The target is a beta-hydroxyacyl-ACP dehydratase from Planctomycetota.

Target sequence: MASTILFDLSAIDLSQTICDSRCLDEFLPQTGPMRQCDRISWISEDRRNCVGIKVVRPDEFWCEHHIKGRPLFPGVLMIESCAQCASWLFRARFPALGFLGFLRCENASFRGQVVPGDTFVILVNEIEATPRRFISNVQGIVNGKLVFEAKITGMAI

Starting nanobody, numbered sequentially rather than by an antibody scheme: EVQLVESGGGLVRAGGSLRLSCAASLRTSDIDLISMGWFRQDPGKEREFVAAIPSDDGEASYPDSVKGRFTISKDNARNAVYLQMNNLKPEDTAVYYCAVYALDLSPNRLQSYWGQGTQVTVSS

Backbone model:
Amino acid sequence: MASTILFDLSAIDLSQTICDSRCLDEFLPQTGPMRQCDRISWISEDRRNCVGIKVVRPDEFWCEHHIKGRPLFPGVLMIESCAQCASWLFRARFPALGFLGFLRCENASFRGQVVPGDTFVILVNEIEATPRRFISNVQGIVNGKLVFEAKITGMAI
Amino acid sequence: EVQLVESGGGLVRAGGSLRLSCAASLRTSDIDLISMGWFRQDPGKEREFVAAIPSDDGEASYPDSVKGRFTISKDNARNAVYLQMNNLKPEDTAVYYCAVYALDLSPNRLQSYWGQGTQVTVSS
């Protein structure tokens, strides 16, 4: 049974960049190998939805160290990739300084493999946000197919 | 592009009040403000978040150090943000910077913009 994609991508130009890697440095504390979102391509007018992009590279640290001889993008890094994009969306509206904790990941489903050369398209639908906390539905899409989805809760501590 | 004009800083005794103002001048109509706020910094220290308010109907945010004493408000028609600072303490002494996050719709890019800062000095 196919899951429903959070919002229609057909009108969104994924080649656009509204926040590149340097811009992301203002929002995300993760650097180097922990940075798992390359850019934001789009944000909705109501600021509740966004699309992030991760190009999965053959030289990433997990390629040789996760499963030898089988470089699959780890499921836990799919979660991290989506959480970074969701954190960006939250921080754009609530730019408080301080630590943003990852409190909950619910209903995680891994529906497909992601390999080097793939583009992991990250969809975020923020369903609740206050200055202290957000709840977002997130999805990862590769080649038009849903490969990952979950619900993520973050909180400013 | 956005230009920020800050005002309202000065010297005040502990326990006193000040009101800071910041107006954003939008050079083109293709700029959409997402959030506006205030940060402060002493020389040689890291910049500290003070208050922010989204341009939509979202709630204002504050760190514990100023919550209950400072109030941020906005005037979207004027692209302005205000900081009412009550019960000021010597540790509130700093240069206060207005900041905005804005989406420039042509070329469709998110940018941060910062004012030049205004000095607030709280004497014992």
């Amino acid at each position: 049974m196919a899951s429903t994609i959070l919002f229609d991508l057909s009108a969104i130009d994924l080649s656009q960049t509204i926040c590149d890697s340097r811009c992301l440095d203002e929002f995300l504390p993760q650097t180097g190998p922990m940075r798992q979102c390359d850019r934001i391509s789009w944000i909705s007018e109501d600021r509740r939805n966004c699309v992030g992009i991760k190009v999965v590279r053959p030289d990433e640290f997990w390629c040789e160290h996760h499963i030898k001889g089988r470089p699959l993008f780890p499921g836990v890094l799919m979660i991290e990739s989506c959480a970074q994009c969701a954190s960006w969306l939250f921080r754009a509206r609530f730019p408080a300084l301080g630590f943003l904790g990852f409190l909950r990941c619910e209903n995680a489903s891994f529906r497909g493999q992601v390999v080097p050369g793939d583009t992991f398209v990250i969809l975020v639908n923020e369903i609740e946000a206050t200055p202290r906390r957000f709840i977002s539905n997130v999805q990862g899409i590769v080649n038009g197919k849903l490969v990952f989805e979950a619900k993520i809760t973050g909180m400013a501590i | 592009e956005v230009q920020l004009v800050e005002s309202g800083g000065g010297l005040v005794r502990a326990g006193g009040s000040l009101r800071l103002s910041c107006a954003a001048s939008l050079r083109t109509s293709d700029i959409d403000l997402i959030s506006m706020g205030w940060f402060r910094q002493d020389p040689g220290k890291e910049r500290e978040f003070v208050a922010a308010i989204p341009s939509d109907d979202g709630e204002a945010s504050y760190p514990d150090s100023v919550k209950g004493r400072f109030t941020i408000s906005k005037d979207n028609a004027r692209n302005a943000v205000y900081l009412q600072m009550n019960n000021l303490k010597p540790e509130d002494t700093a240069v206060y910077y207005c900041a905005v996050y804005a989406l420039d719709l042509s070329p469709n890019r998110l940018q941060s913009y910062w004012g030049q800062g205004t000095q607030v000095t709280v004497s014992s």

All structures and binding outcomes here were computed, and none was measured.

## Design 1: Pro107Val

The binder's Pro107, in CDR3, had no steady contact with the target. In the predictions, the Pro107Val variant seemed to bind more strongly than the starting nanobody, and it became the incumbent, the design on which further mutations were built. Valine found no steady partner either. Elsewhere, binder Leu33 gained a backbone hydrogen bond to target Arg47, while binder Phe39 and Ser112 lost contact with target Leu97 and Glu26, respectively. These changes do not readily explain the gain.

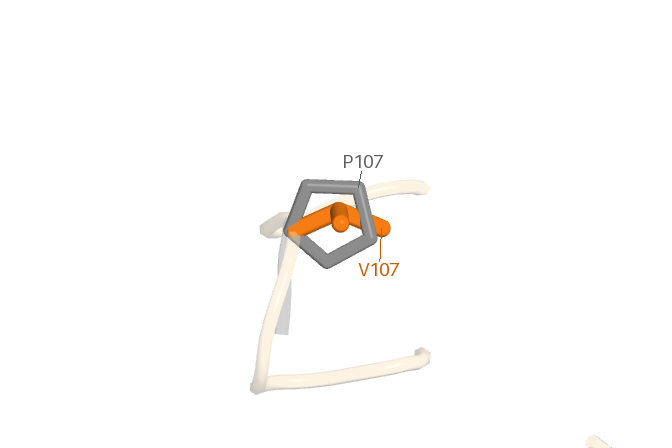
Pro107Val, with the old side chain gray and the new one orange; target residues, blue in these close-ups, are too distant to appear here. The close-ups each come from a single predicted structure, whose polar contacts are dashed; the description keeps to bonds found in a majority of the models.

## Design 2: Ile34Leu

Ile34, in CDR1, lay against target Arg47 and Ala92. Predicted affinity after Ile34Leu stood below that of the incumbent. Leucine kept Arg47 but lost Ala92, although binder Ser35 picked up target Pro95. Moving the side chain's branch point outward probably spoiled the fit against the helix carrying Ala92.

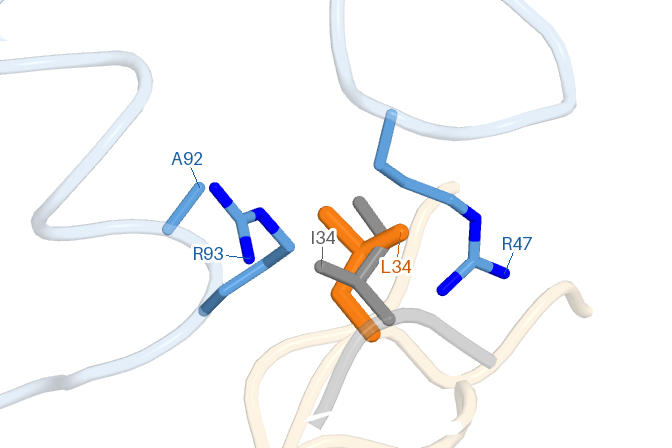
Ile34Leu beside target Arg47, Ala92 and Arg93.

## Design 3: Leu110Phe

Leu110, in CDR3, made a backbone-to-backbone hydrogen bond with target Ile18 and rested on target Phe27 and Trp88. With Leu110Phe, the nanobody was predicted to rank far above the incumbent as a binder, and the mutation was kept alongside Val107.

Phenylalanine preserved those interactions and added packing against target Ile18, Cys19 and Ala92. The larger, flat ring probably filled this hydrophobic pocket more completely and suited its aromatic walls. Binder Ile34, Ser35 and Phe39 also gained contacts with target Arg93, Pro95 and Leu97, respectively.

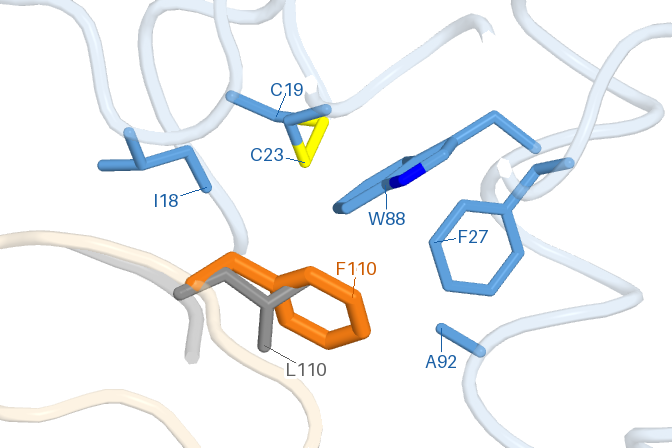
Leu110Phe among target Ile18, Cys19, Cys23, Phe27, Trp88 and Ala92.

## Design 4: Ile34Leu + Ser61Ile + Ser112Arg

In the new incumbent, Ile34 touched target Arg47, Ala92 and Arg93, Ser61 in CDR2 touched target Pro131, and Ser112 in CDR3 again hydrogen-bonded to target Glu26. This variant was computed to be a far weaker binder. It could not be placed reliably on the target, so its contacts are unknown. Ile34Leu had already been unfavorable alone, but the blame here cannot be divided.

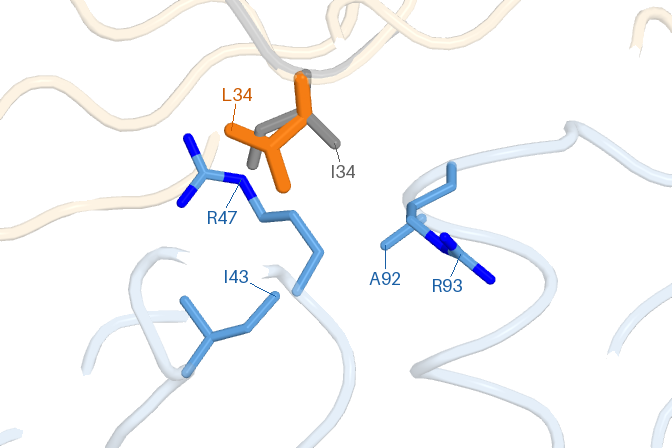
Ile34Leu with target Ile43, Arg47, Ala92 and Arg93.

## Design 5: Phe110Tyr

The binder's Phe110 occupied the pocket formed by target Ile18, Cys19, Phe27, Trp88 and Ala92. As modelled, the Phe110Tyr variant appeared to bind less strongly than the incumbent. Tyrosine kept the same contacts, but binder Asp57 lost a salt bridge to target Arg48, and binder Arg109 came off target Ile18. A plausible cost was burying a hydroxyl without a new hydrogen bond to repay it.

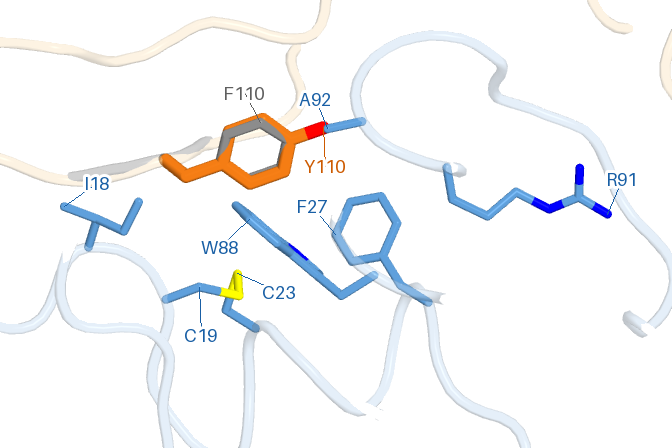
Phe110Tyr among target Ile18, Cys19, Phe27, Trp88, Arg91 and Ala92.

## Design 6: Asp56Ser

Asp56, in CDR2, formed salt bridges with target Arg48 and Arg93. Computed affinity after Asp56Ser fell below the incumbent's. Serine only grazed target Arg47 and Arg93, and binder Ile34, Ser35 and Phe39 gave up the contacts gained in design 3, with Phe39 moving to target Ala96. A short, neutral side chain presumably could not replace a carboxylate among these arginines.

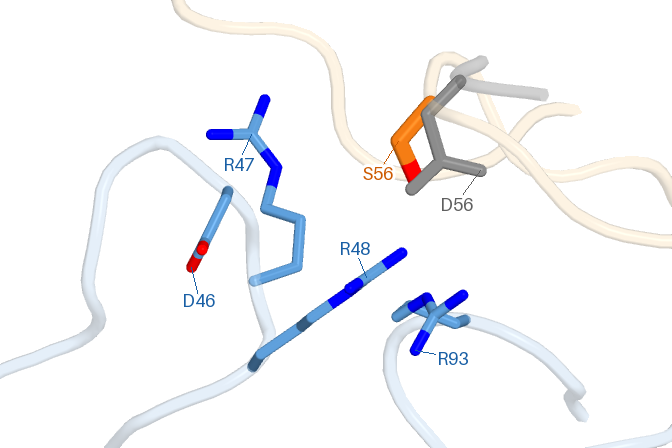
Asp56Ser near target Asp46, Arg47, Arg48 and Arg93.

## Design 7: Pro54Ser

Pro54, in CDR2, sat against target Phe94. With Pro54Ser, the nanobody ranked far below the incumbent in predicted binding. Serine left Phe94 and merely brushed target Arg93. Binder Asp64 gained a salt bridge to target Arg132, but binder Lys67 brought a like charge near that arginine, and some packing on target Ala92, Ile18 and Cys19 was lost. Proline probably supplied both a nonpolar surface and a restraint on the loop.

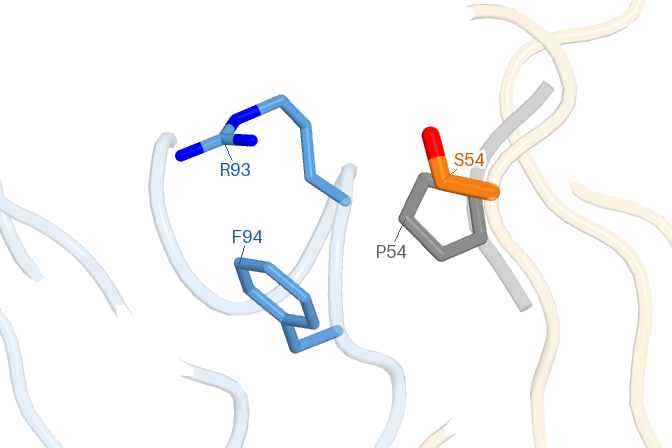
Pro54Ser beside target Arg93 and Phe94.

## Design 8: Tyr101Glu

Tyr101, in CDR3, spanned target Phe27 and Pro95. Tyr101Glu was predicted to make a much weaker binder than the incumbent. Glutamate retained only Phe27, and the binder's framework residues Phe39 and Arg47 both lost target Leu97. Replacing a ring with a charge beside a nonpolar surface was likely costly.

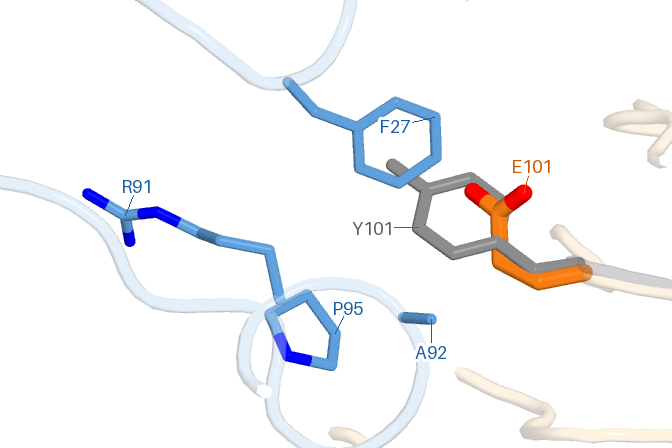
Tyr101Glu with target Phe27, Arg91, Ala92 and Pro95.

## Design 9: Ile34Trp

The binder's Ile34 nestled against target Arg47, Ala92 and Arg93. The modelled Ile34Trp variant seemed to bind less strongly than the incumbent. Tryptophan kept those neighbors and reached target Ile43 and Leu89, while binder Ser55 and Leu103 also gained contacts. However, binder Asp57, Arg109 and Phe110 lost target Arg48, Ile18 and Cys19, respectively. The bulky ring may have won its extra packing at the expense of the fit elsewhere.

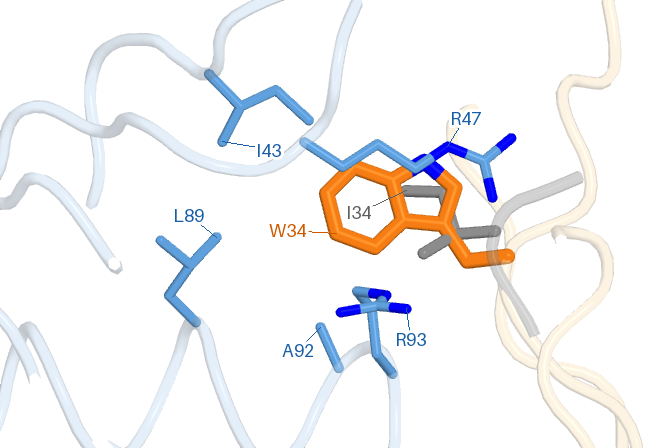
Ile34Trp among target Ile43, Arg47, Leu89, Ala92 and Arg93.

## Design 10: Ala60Leu

Ala60, in CDR2, made only glancing contact with target Pro131. Expected affinity after Ala60Leu stood below that of the incumbent. Leucine engaged Pro131 no better, and the salt bridge from binder Asp57 to target Arg48 disappeared. The added bulk may have disturbed the loop while offering nothing in return.

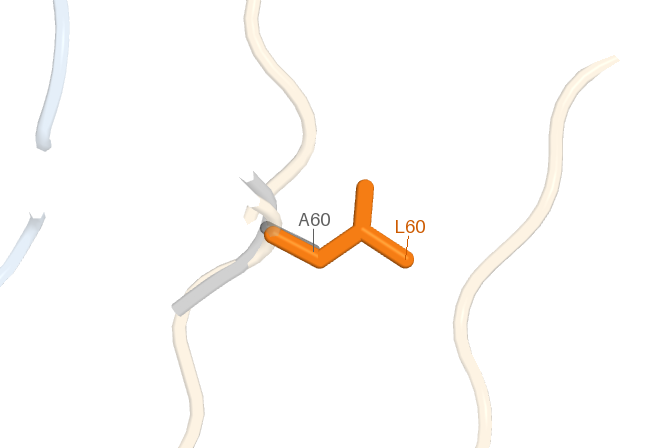
Ala60Leu, with no target residue close enough to draw.

## Design 11: Asp32Gln + Asp56Gly + Tyr101Gln

Asp32, in CDR1, formed a salt bridge with target Arg47, while binder Asp56 paired with target Arg48 and Arg93, and binder Tyr101 touched target Phe27 and Pro95. With these mutations, the nanobody was predicted to rank far below the incumbent.

Gln32 hydrogen-bonded to target Arg47, Gly56 had no lasting contact, and Gln101 kept Phe27 while bonding to the backbone of target Arg91. Binder Asp57 also traded its salt bridge for a backbone hydrogen bond. Lost charge pairing is a likely contributor, though no mutation was isolated here.

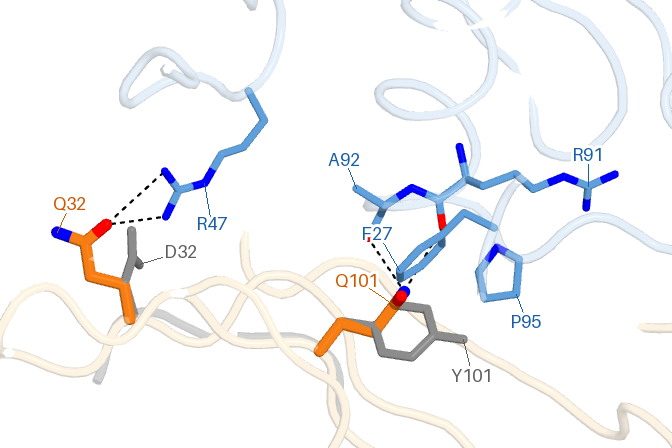
Tyr101Gln and Asp32Gln with target Phe27, Arg47, Arg91, Ala92 and Pro95.

## Design 12: Ser112Thr

The binder's Ser112 hydrogen-bonded to target Glu26. As a variant of the incumbent, Ser112Thr was computed to be a far weaker binder. Threonine kept the bond, but binder Ile34, Ser35 and Arg47 lost their packing on target Arg93, Pro95 and Leu97, respectively. The extra methyl may have altered how the nanobody sat, though the local contacts do not explain so large a drop.

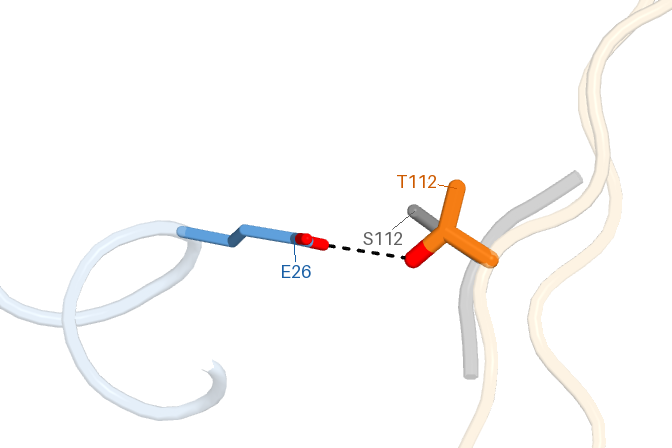
Ser112Thr beside target Glu26.

## Design 13: Tyr101Val

The ring of binder Tyr101 lay against target Phe27 and Pro95. In the predictions, the Tyr101Val variant appeared to bind far less strongly than the incumbent. Valine reached only Phe27, and CDR1 lost packing on target Arg93 and Pro95. Hydrophobicity alone was apparently insufficient, perhaps because valine offered neither tyrosine's reach nor a side-chain hydrogen bond in its place.

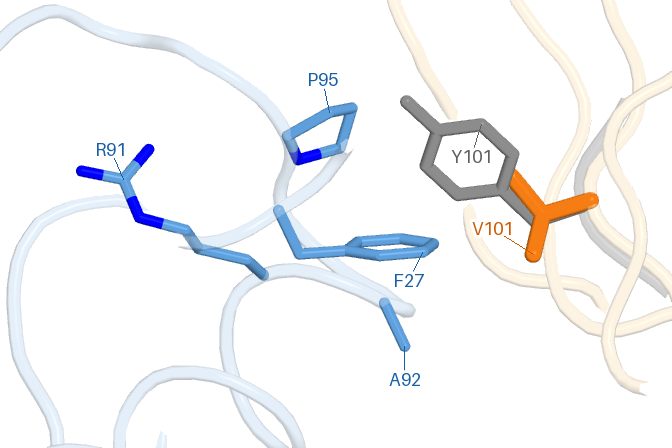
Tyr101Val with target Phe27, Arg91, Ala92 and Pro95.

## Design 14: Ala60Phe

The binder's Ala60 lay just within reach of target Pro131. Predicted affinity after Ala60Phe stood far below the incumbent's. The ring still only skimmed Pro131, and binder Asp57 again lost target Arg48. Taken with the leucine result, this suggests a penalty that grows with side-chain size.

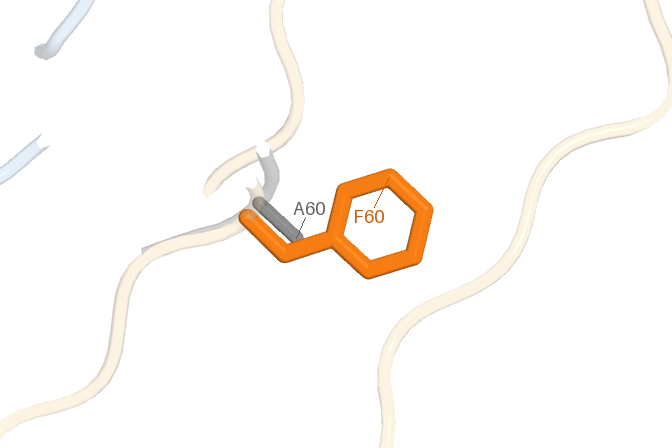
Ala60Phe, with no target residue near enough to show.

## Design 15: Ile34Val + Tyr101Glu + Asn108Leu

Asn108, in CDR3, hydrogen-bonded to target Gln16. Binder Ile34 contacted target Arg47, Ala92 and Arg93, and binder Tyr101 contacted target Phe27 and Pro95. With all three replaced, the nanobody ranked far below the incumbent in computed binding. No dependable binding orientation emerged. Tyr101Glu had been very damaging alone and may have sufficed, but the other mutations cannot be judged separately.

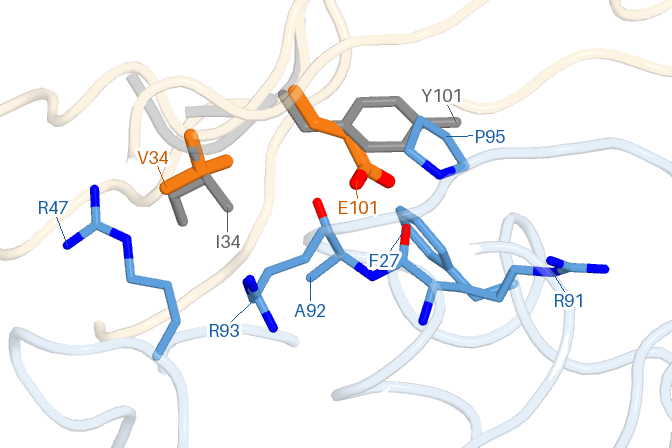
Ile34Val and Tyr101Glu, overlaid on the incumbent's pose, with target Phe27, Arg47, Ala92, Arg93 and Pro95.

## Design 16: Tyr101Asn + Leu103Ile + Asn108Met

Within CDR3, Tyr101 touched target Phe27 and Pro95, Leu103 leaned on target Ile18, and Asn108 bonded to target Gln16. This variant was predicted to be a stronger binder and became the incumbent.

Asn101 kept Phe27 and hydrogen-bonded to the backbone of target Ala92, Ile103 only brushed target Ile43, and Met108 lay across Gln16 and Ile18. Binder Phe110 gained target Cys23, while binder Arg109 and Ser112 lost Ile18 and Glu26, respectively. The small neutral amide may have made up for the missing ring with its hydrogen bond, while flexible methionine covered Ile18. The credit nevertheless belongs to the combination.

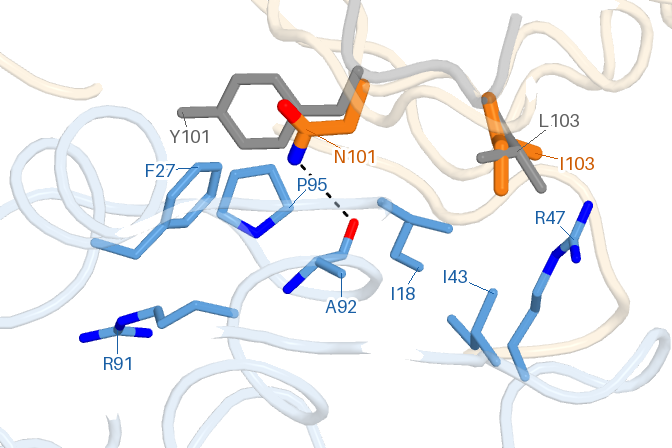
Tyr101Asn and Leu103Ile with target Ile18, Phe27, Ile43, Ala92 and Pro95.

## Design 17: Ile34Gly + Ser35Glu + Phe110Ile

Binder Ile34 touched target Arg47, Ala92 and Arg93, and its neighbor Ser35 bonded to the Ala92 backbone while touching target Arg93 and Pro95. Binder Phe110 filled the hydrophobic pocket. As modelled, the variant seemed to bind far less strongly than the incumbent.

The nanobody shifted on the target. Gly34 scarcely reached target Arg47, and Ile110 kept its backbone bond but lost packing on target Ile18, Cys23 and Phe27. Glu35 gained a salt bridge to Arg93 and contact with target Phe94, apparently too little to offset the lost packing.

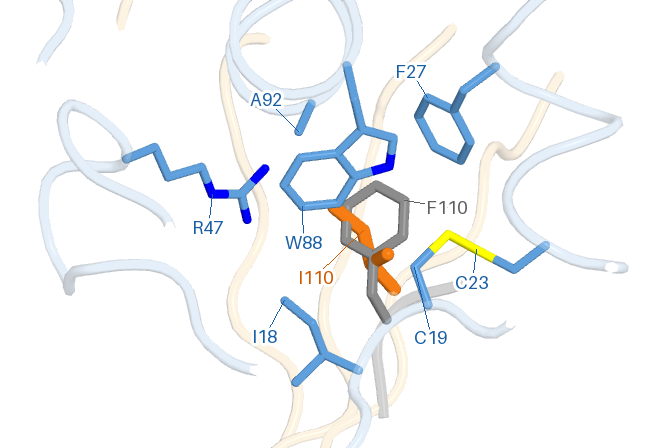
Phe110Ile among target Ile18, Cys19, Cys23, Phe27, Trp88 and Ala92.

## Design 18: Asp56Asn + Ser61Arg + Phe110Trp

Binder Asp56 paired with target Arg48 and Arg93, binder Ser61 touched target Pro131, and binder Phe110 sat against target Phe27, Trp88 and their pocket neighbors. Computed affinity after these mutations stood far below that of the incumbent. The complex was too uncertain to assign contacts. Lost negative charge, an added arginine near a basic surface and an overfilled pocket are all possible causes.

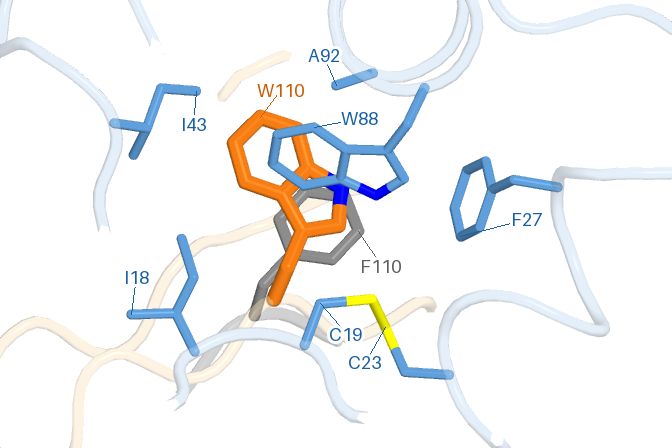
Phe110Trp, overlaid on the incumbent's pose, with target Ile18, Cys19, Cys23, Phe27, Trp88 and Ala92.

## What the predictions favor

The best design overall was design 16, carrying Tyr101Asn + Leu103Ile + Pro107Val + Asn108Met + Leu110Phe. It was predicted to bind far more strongly than the starting nanobody, with a confidently modelled interface.

Final sequence: EVQLVESGGGLVRAGGSLRLSCAASLRTSDIDLISMGWFRQDPGKEREFVAAIPSDDGEASYPDSVKGRFTISKDNARNAVYLQMNNLKPEDTAVYYCAVNAIDLSVMRFQSYWGQGTQVTVSS

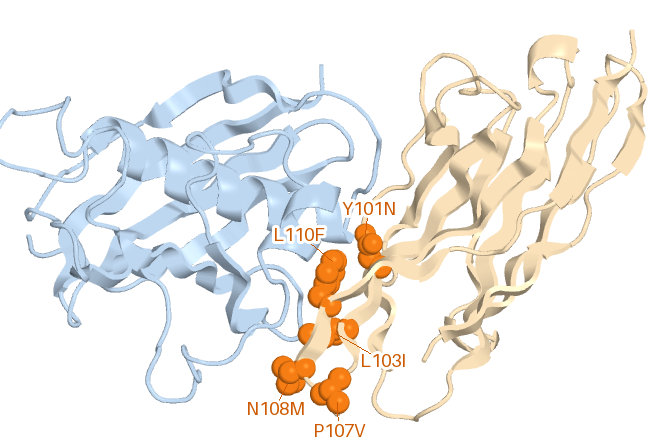
The final complex, with the target pale blue, the binder pale orange and side chains that differ from the start as orange spheres.

The predictions favor phenylalanine at binder position 110, backbone-bonded to target Ile18 and filling the pocket around target Phe27 and Trp88. Leucine and tyrosine both did less well there. They also favor acidic residues facing the target's arginines, most clearly Asp56 against Arg48 and Arg93. Binder Asp32 paired similarly with target Arg47 but was never mutated alone.

Along target residues 92 to 97, the preferred binder kept Ile34 and Pro54 for their apparent fit, supported by the Ser35 hydrogen bond and framework packing. In CDR3, Val107 helped for reasons that remain unclear, and Asn101, Ile103 and Met108 were favored as a set.

The predictions argue against glutamate or valine at binder position 101, leucine or tryptophan at 34, serine at 54 or 56, bulk at 60 and threonine at 112. Added size was most clearly rewarded where a hydrophobic pocket had room to receive it.